The surface this binder covers is a patchwork of strands, loops and short helices on a DUF3558 domain-containing protein from Actinomycetota. It mixes aromatic and aliphatic side chains with charged groups and exposed backbone. All the structures here are computed, so read every effect on binding as a prediction.

The target sequence is: MAGKRRIGAVLLALAACSSPGVPPSPWPADAVRDLLESDPAARTALLGTTGGPVYCGVDVLGGSADGRYAYVWADCGTFVRRDGVVEPGTGVSAPVRIDTTERTVELPGDGAAYAVGVRRLFPPELVDRLFQQDVTVDRTQAELLDRAVADLGGG

The starting design, a helical minibinder of 92 residues, is: MNWINAYLYKVLNKLNLSEEEKEELADEVMEALEEAAEEDEDLEKIARGQLSLEELRKLVKKVKEGEVEPEVKKVVDELEEEVEKRMREIEQ

Structure prediction before any mutation:
Amino acid sequence: MAGKRRIGAVLLALAACSSPGVPPSPWPADAVRDLLESDPAARTALLGTTGGPVYCGVDVLGGSADGRYAYVWADCGTFVRRDGVVEPGTGVSAPVRIDTTERTVELPGDGAAYAVGVRRLFPPELVDRLFQQDVTVDRTQAELLDRAVADLGGG
Amino acid sequence: MNWINAYLYKVLNKLNLSEEEKEELADEVMEALEEAAEEDEDLEKIARGQLSLEELRKLVKKVKEGEVEPEVKKVVDELEEEVEKRMREIEQ
């Protein structure tokens, strides 16, 4: 993150010694999260078929220049209650492209398909960053677990 | 298993490999991890994608105990080191 960009949202295709040239996302993180958690096709693309509620954490990475695509890192999962304890179920942590016009999502495949997918779905300016991304699965899982506990209860 | 891919490619990019070699090794390593996970119900979570870093470390160790090609073992060794580095960073 270019942490010195504490000045609000200056997209500022700041010419000189500037930060990354990726346009802002057309959607905020909350809007992306709501889509990923609620839309059946998105949930299937991310997790396959699920029978329970889906919880996602979303880090926005940018958007396309024409405002059509949002690029995020999404951490999503299901949780199940078993013997009075809420436990993780199916999950995913991946870069995701959202087509905000069609309201569809795509993510890279696994193994060989991962690198091909990253290069196909994301602009070149993000590709190197995506291959260097430190995954924060442990932090996000705790946050998602808290939400799942609140919903599925101690009850 | 998508978050494993990010760590895997972080490791592969450190090795002086062609793009084709990285892709071949990525598939081979993922297959080895999946096979190891299928042998252990506690590690089946790798197929579901919600592994913790500690669980990935255990799975990698199980792969190394098995019989794997030398080039796969090298990648798996590096992957283990990267996971351990991240775990130390979290602890500070």
């Amino acid at each position: 993150m270019a942490g010195k960009r504490r000045i609000g949202a200056v997209l500022l295709a700041l010419a000189a010694c500037s930060s990354p040239g990726v346009p802002p996302s057309p959607w905020p993180a909350d809007a992306v999260r709501d889509l990923l958690e609620s839309d059946p096709a998105a949930r299937t693309a991310l997790l396959g078929t699920t029978g329970g509620p889906v919880y996602c954490g979303v880090d926005v990475l940018g958007g396309s220049a024409d405002g059509r695509y949002a690029y995020v890192w999404a951490d999503c999962g299901t949780f199940v209650r078993r013997d009075g304890v809420v436990e993780p179920g199916t999950g995913v942590s991946a870069p995701v492209r959202i087509d905000t016009t069609e309201r569809t999502v795509e993510l890279p495949g696994d193994g060989a398909a991962y690198a091909v997918g990253v290069r196909r779905l994301f602009p070149p300016e993000l590709v190197d960053r995506l291959f260097q991304q430190d995954v924060t699965v442990d932090r996000t899982q705790a946050e998602l677990l808290d939400r799942a506990v609140a919903d599925l209860g101690g009850g | 298993m998508n978050w494993i891919n990010a760590y895997l490619y972080k490791v592969l990019n450190k090795l002086n490999l062609s793009e084709e070699e990285k892709e071949e090794l990525a598939d081979e390593v993922m297959e080895a991890l999946e096979e190891a996970a299928e042998e252990d119900e506690d590690l089946e979570k790798i197929a579901r994608g919600q592994l913790s870093l500690e669980e990935l470390r255990k799975l990698v160790k199980k792969v190394k105990e098995g019989e794997v090609e030398p080039e796969v073992k090298k990648v798996v060794d590096e992957l283990e080191e990267e996971v351990e580095k991240r775990m130390r960073e979290i602890e500070q």

The binder's first helix lies against target residues W73, Y114, F131 and V135. Its second passes the target's D110 to A112 stretch, and a later loop meets P88 to G91. Each mutant is made from the running best, initially this starting design.

Carrying N5H, the binder is predicted to bind far worse than the running best. Its N5, in the first helix, hydrogen-bonds to the target's D110 and G111 backbone and rests against Y114. The histidine mutant finds no reliable placement, so we can only infer that the ring is too bulky for this polar niche.

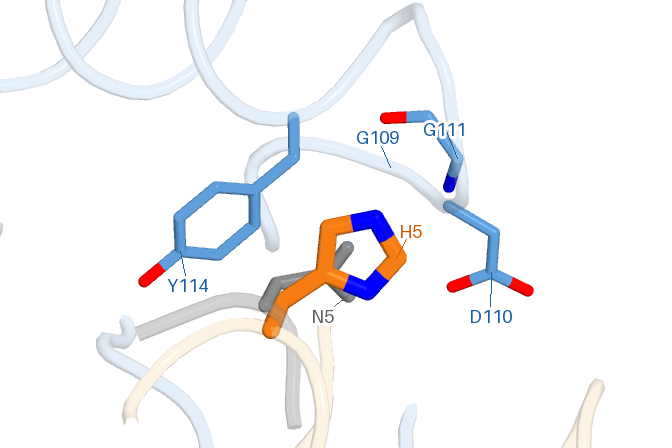
N5H beside target G109, D110, G111 and Y114, with the old side chain gray, the new one orange and target residues blue. Only one of the repeated predictions is pictured each time, with dashes for its possible hydrogen bonds; the text counts only contacts that most of the models share.

With L51M, predicted binding improves, and this mutant becomes the running best. The binder's loop leucine only grazes target V137, while methionine brushes Q141 as well. Nearby, binder L53 gains a backbone hydrogen bond to target D138. A flexible, unbranched side chain may help the loop settle, though the direct contacts are faint.

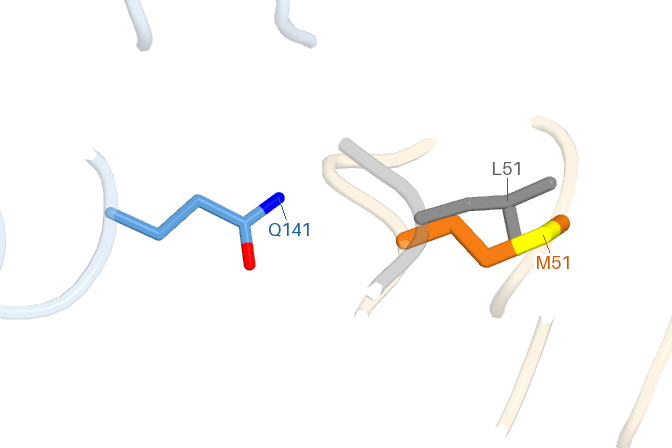
L51M with target Q141.

A26S likely disfavors complex formation and is dropped. Binder A26, in the second helix, sits against target G111. Serine keeps that contact and adds a hydrogen bond to the A112 backbone, but binder Y7, Y9 and M30 each lose an interaction. Even a hydroxyl may be enough to disturb this close approach.

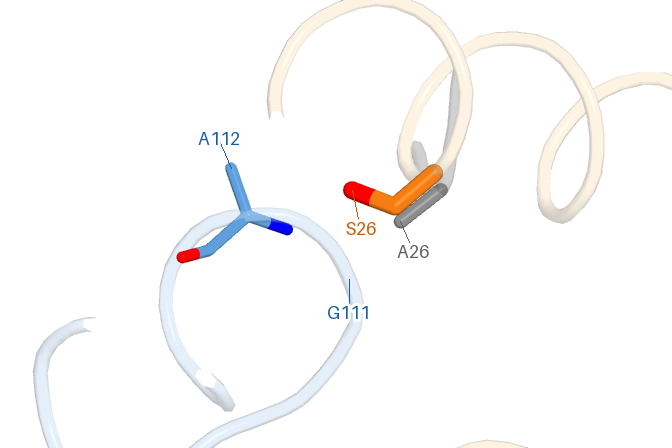
A26S with target G111 and A112.

Carrying N5S+Y9W, the binder is expected to bind better than the running best and replaces it. Serine preserves the asparagine's hydrogen bonds to target D110 and G111. Tryptophan, one helical turn along, keeps the tyrosine's bond to the G111 backbone and lies against Y114, A115 and F131. Binder M1 and N2 also gain hydrogen bonds to the target loop. A broader ring plausibly suits this hydrophobic patch, but neither substitution can be credited separately.

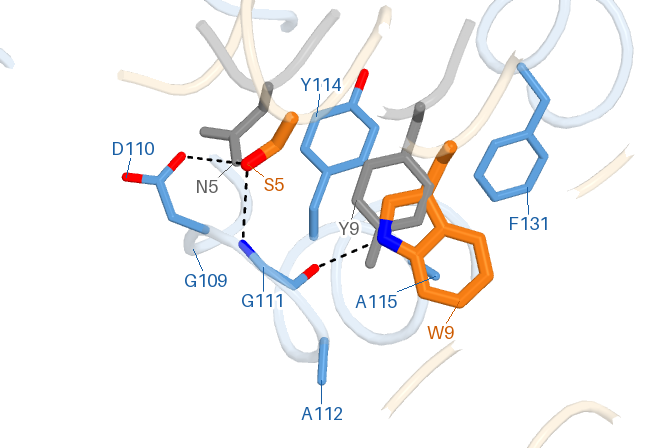
N5S+Y9W with target D110, G111, Y114, A115 and F131.

With N2S+W9M, predicted binding worsens sharply, and the pair is discarded. Binder N2 had touched target A94 and Y114 and bonded to the P108 and D110 backbone region, while W9 covered the patch around F131. The mutant has no dependable docked structure. Shortening the asparagine, removing the ring, or both could be responsible.

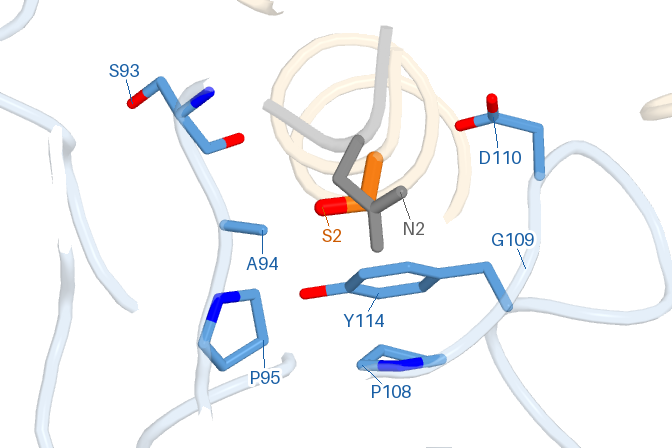
N2S, laid onto the earlier design's pose, with target A94, P108, D110 and Y114.

Y7V+V60A likely favors complex formation, and both substitutions are carried forward. Binder Y7 leaned on target V135, whereas valine makes no lasting contact here. Position 60, in the fourth helix, has none before or after. Binder R86 gains a salt bridge to target D134, which might reflect a small repositioning, but the local contacts do not explain the gain.

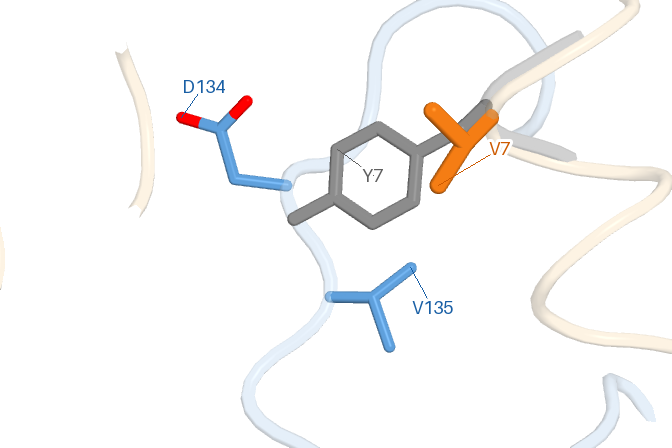
Y7V with target D134 and V135.

Carrying W9F, the binder is predicted to bind worse than the running best, so tryptophan stays. Phenylalanine still meets target Y114, A115 and F131, but it cannot donate a hydrogen bond to the G111 backbone. Tyrosine and tryptophan both make that bond, which suggests that this site prefers an aromatic ring with a donor.

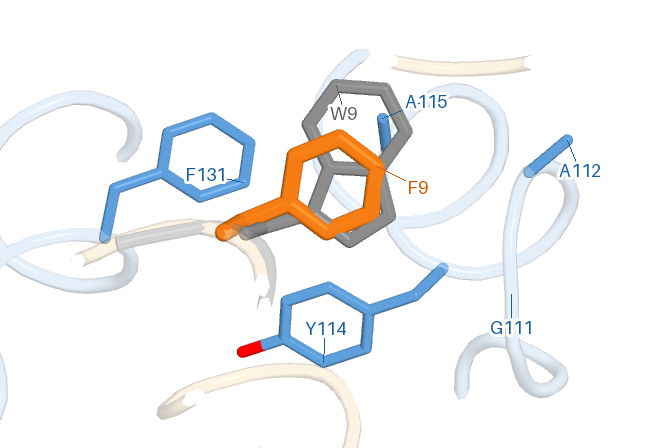
W9F with target G111, Y114, A115 and F131.

With M51Q, predicted binding holds about level, and methionine is kept. The binder's backbone hydrogen bond to target Q141 gives way to bonds from glutamine to S93 and the backbone of V137 and R139. Meanwhile, binder K10 loses its salt bridge to D134, and L53 its bond to D138. Gains and losses may roughly cancel.

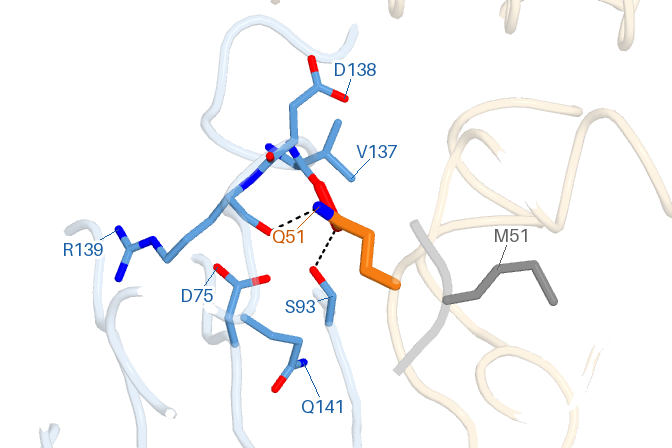
M51Q with target S93, V137, R139 and Q141.

A6Y likely disfavors complex formation strongly and is set aside. Binder A6, on the contact face of the first helix, nestles against target Y114. Tyrosine meets W73 instead, while binder Q50 loses touch with G91 and L53 with D138. These distant losses suggest that the large ring wedges the partners apart.

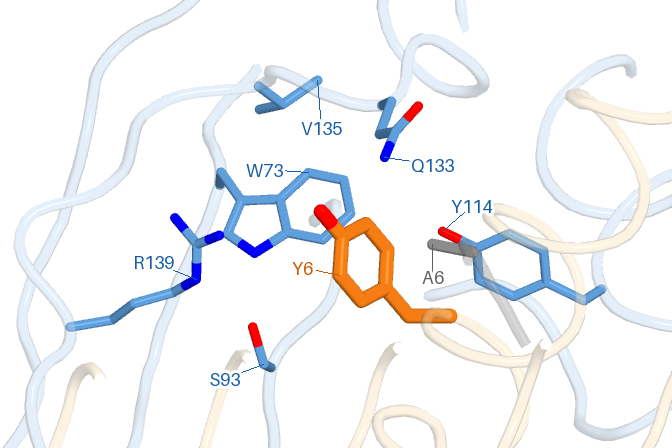
A6Y with target W73 and Y114.

Carrying A26R, the binder is expected to bind far worse than the running best, which stands. Alanine fits against target G111, but the arginine mutant yields no trustworthy arrangement. Glycine lets a helix come very close, probably leaving no room for a long, charged side chain.

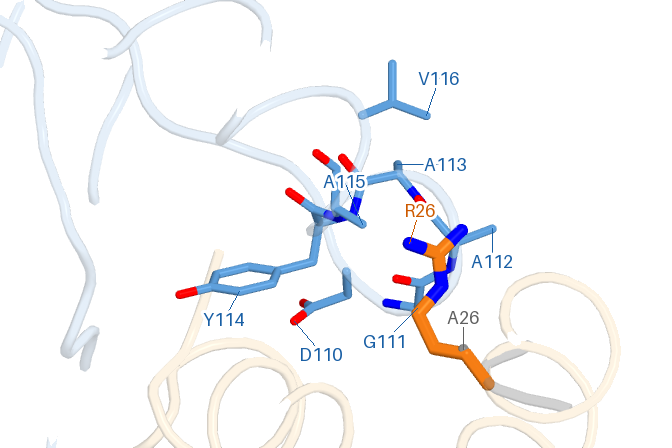
A26R, laid onto the earlier design's pose, with target D110, G111 and A112.

With R86G, predicted binding worsens, so arginine remains. From the binder's fifth helix, R86 touches target D134 and forms a salt bridge with it. Glycine makes no sustained contact. Losing the charge pair may matter, and glycine can also loosen a helix.

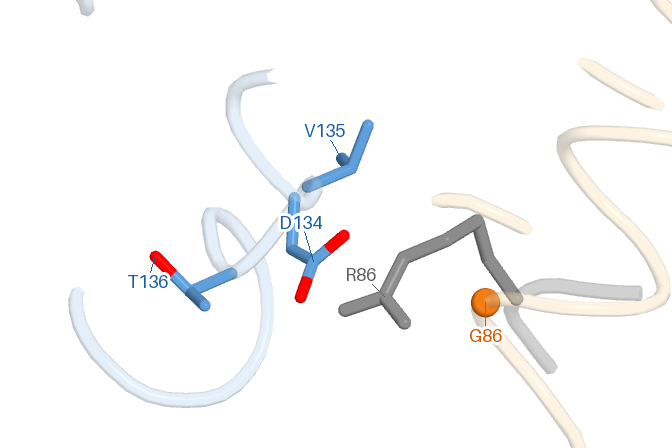
R86G with target D134, V135 and T136.

N13Y likely favors complex formation and gives a new running best. Binder N13 scarcely reaches target F131. Tyrosine lies against D128, F131 and Q132 and hydrogen-bonds to D128, apparently extending the first helix's grip with both ring and hydroxyl. Binder A6 and V7 also gain contact with W73 and V135, respectively. The gain comes despite the loss of the salt bridge between binder R86 and target D134.

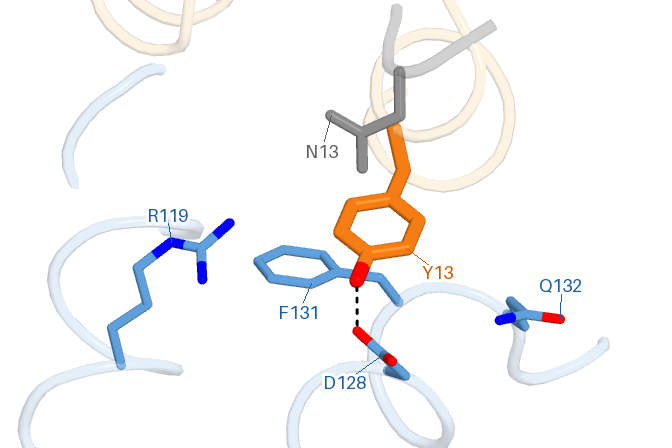
N13Y with target D128, F131 and Q132.

Carrying A26M, the binder is predicted to bind far worse than the running best, and alanine stays. Methionine touches target A112 as well as G111, but binder D27 loses its hold on A112, and S5 its hydrogen bond to D110. Polar, charged and hydrophobic replacements have all fared worse here, which points to size as the constraint.

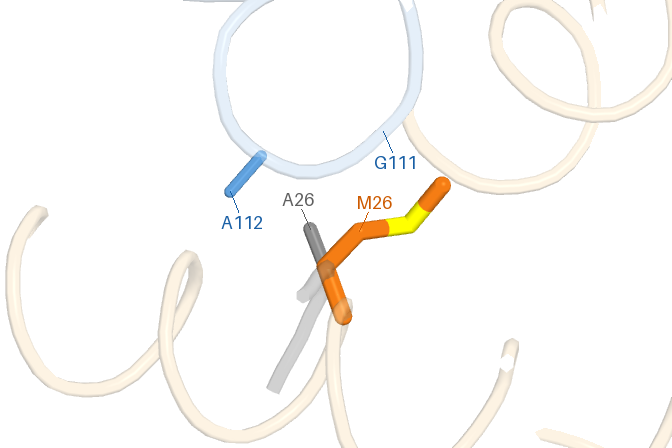
A26M with target G111 and A112.

With Q50H+M51L, predicted binding worsens, and neither substitution is kept. Histidine retains the glutamine's contacts with target P88 and G89, adding T90 and a hydrogen bond to the G89 backbone. However, binder M51 by now lies against G91, V92, S93, V137 and Q141, and leucine holds none of these steadily. Binder G49 also loses its backbone bond to G91. Losing methionine is a plausible cause, consistent with L51M, although histidine may contribute.

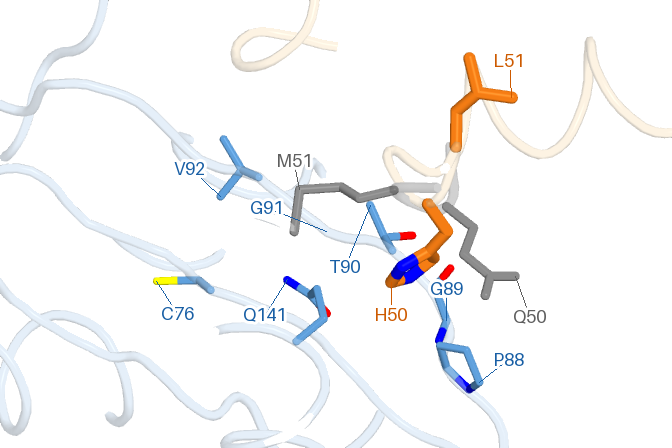
Q50H+M51L with target P88, G89, T90, G91, V92 and Q141.

R86N likely disfavors complex formation and is not adopted. Binder R86 now sits near the like-charged target R139, and asparagine trades that proximity for a hydrogen bond to the V135 backbone. This looks attractive locally, yet binder N2, A26 and D27 lose interactions with P108, G111 and A112, respectively. Since the D134 salt bridge was already absent, it cannot be the whole reason arginine is preferred.

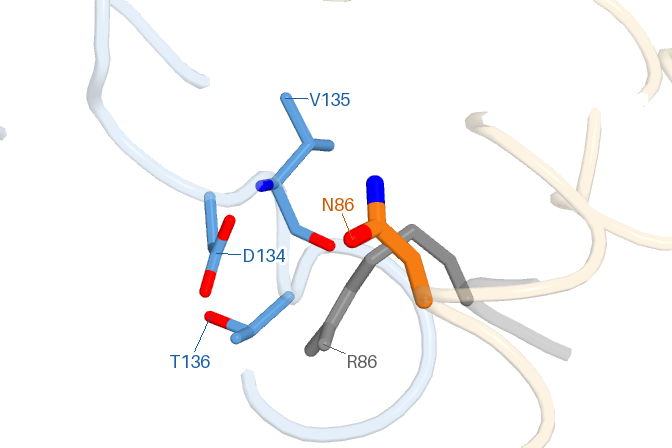
R86N with target D134, V135 and T136.

The best design overall carries N5S+Y7V+Y9W+N13Y+L51M+V60A. It is predicted to bind far better than the starting design, and its interface is modeled with confidence.

Its sequence is: MNWISAVLWKVLYKLNLSEEEKEELADEVMEALEEAAEEDEDLEKIARGQMSLEELRKLAKKVKEGEVEPEVKKVVDELEEEVEKRMREIEQ

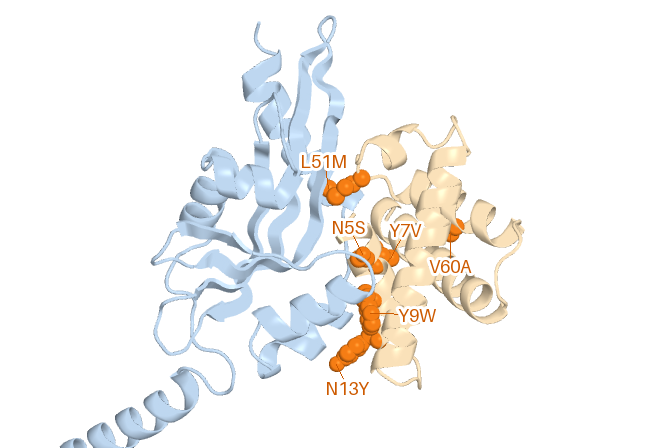
The whole final complex, with the target pale blue, the binder pale orange and side chains that differ from the start as orange spheres.

The predictions favor a binder whose first helix carries much of the interface. Position 9 suits an aromatic hydrogen-bond donor that covers target Y114, A115 and F131 while reaching the G111 backbone. Position 13 suits tyrosine, spanning D128, F131 and Q132. Position 5 takes a compact polar residue beside D110, and N2 is worth retaining, though it was never changed alone. In the binder's loop, position 51 favors a flexible, unbranched side chain, with methionine and glutamine about equal. Arginine at 86 is preferred to glycine or asparagine, for reasons that remain unclear.

Above all, the predictions favor alanine at binder positions 6 and 26, where the partners approach closely. Avoid bulk there, histidine at 5, and a ring without a donor at 9. Judge any added contact together with what the rest of the interface gives up to make it.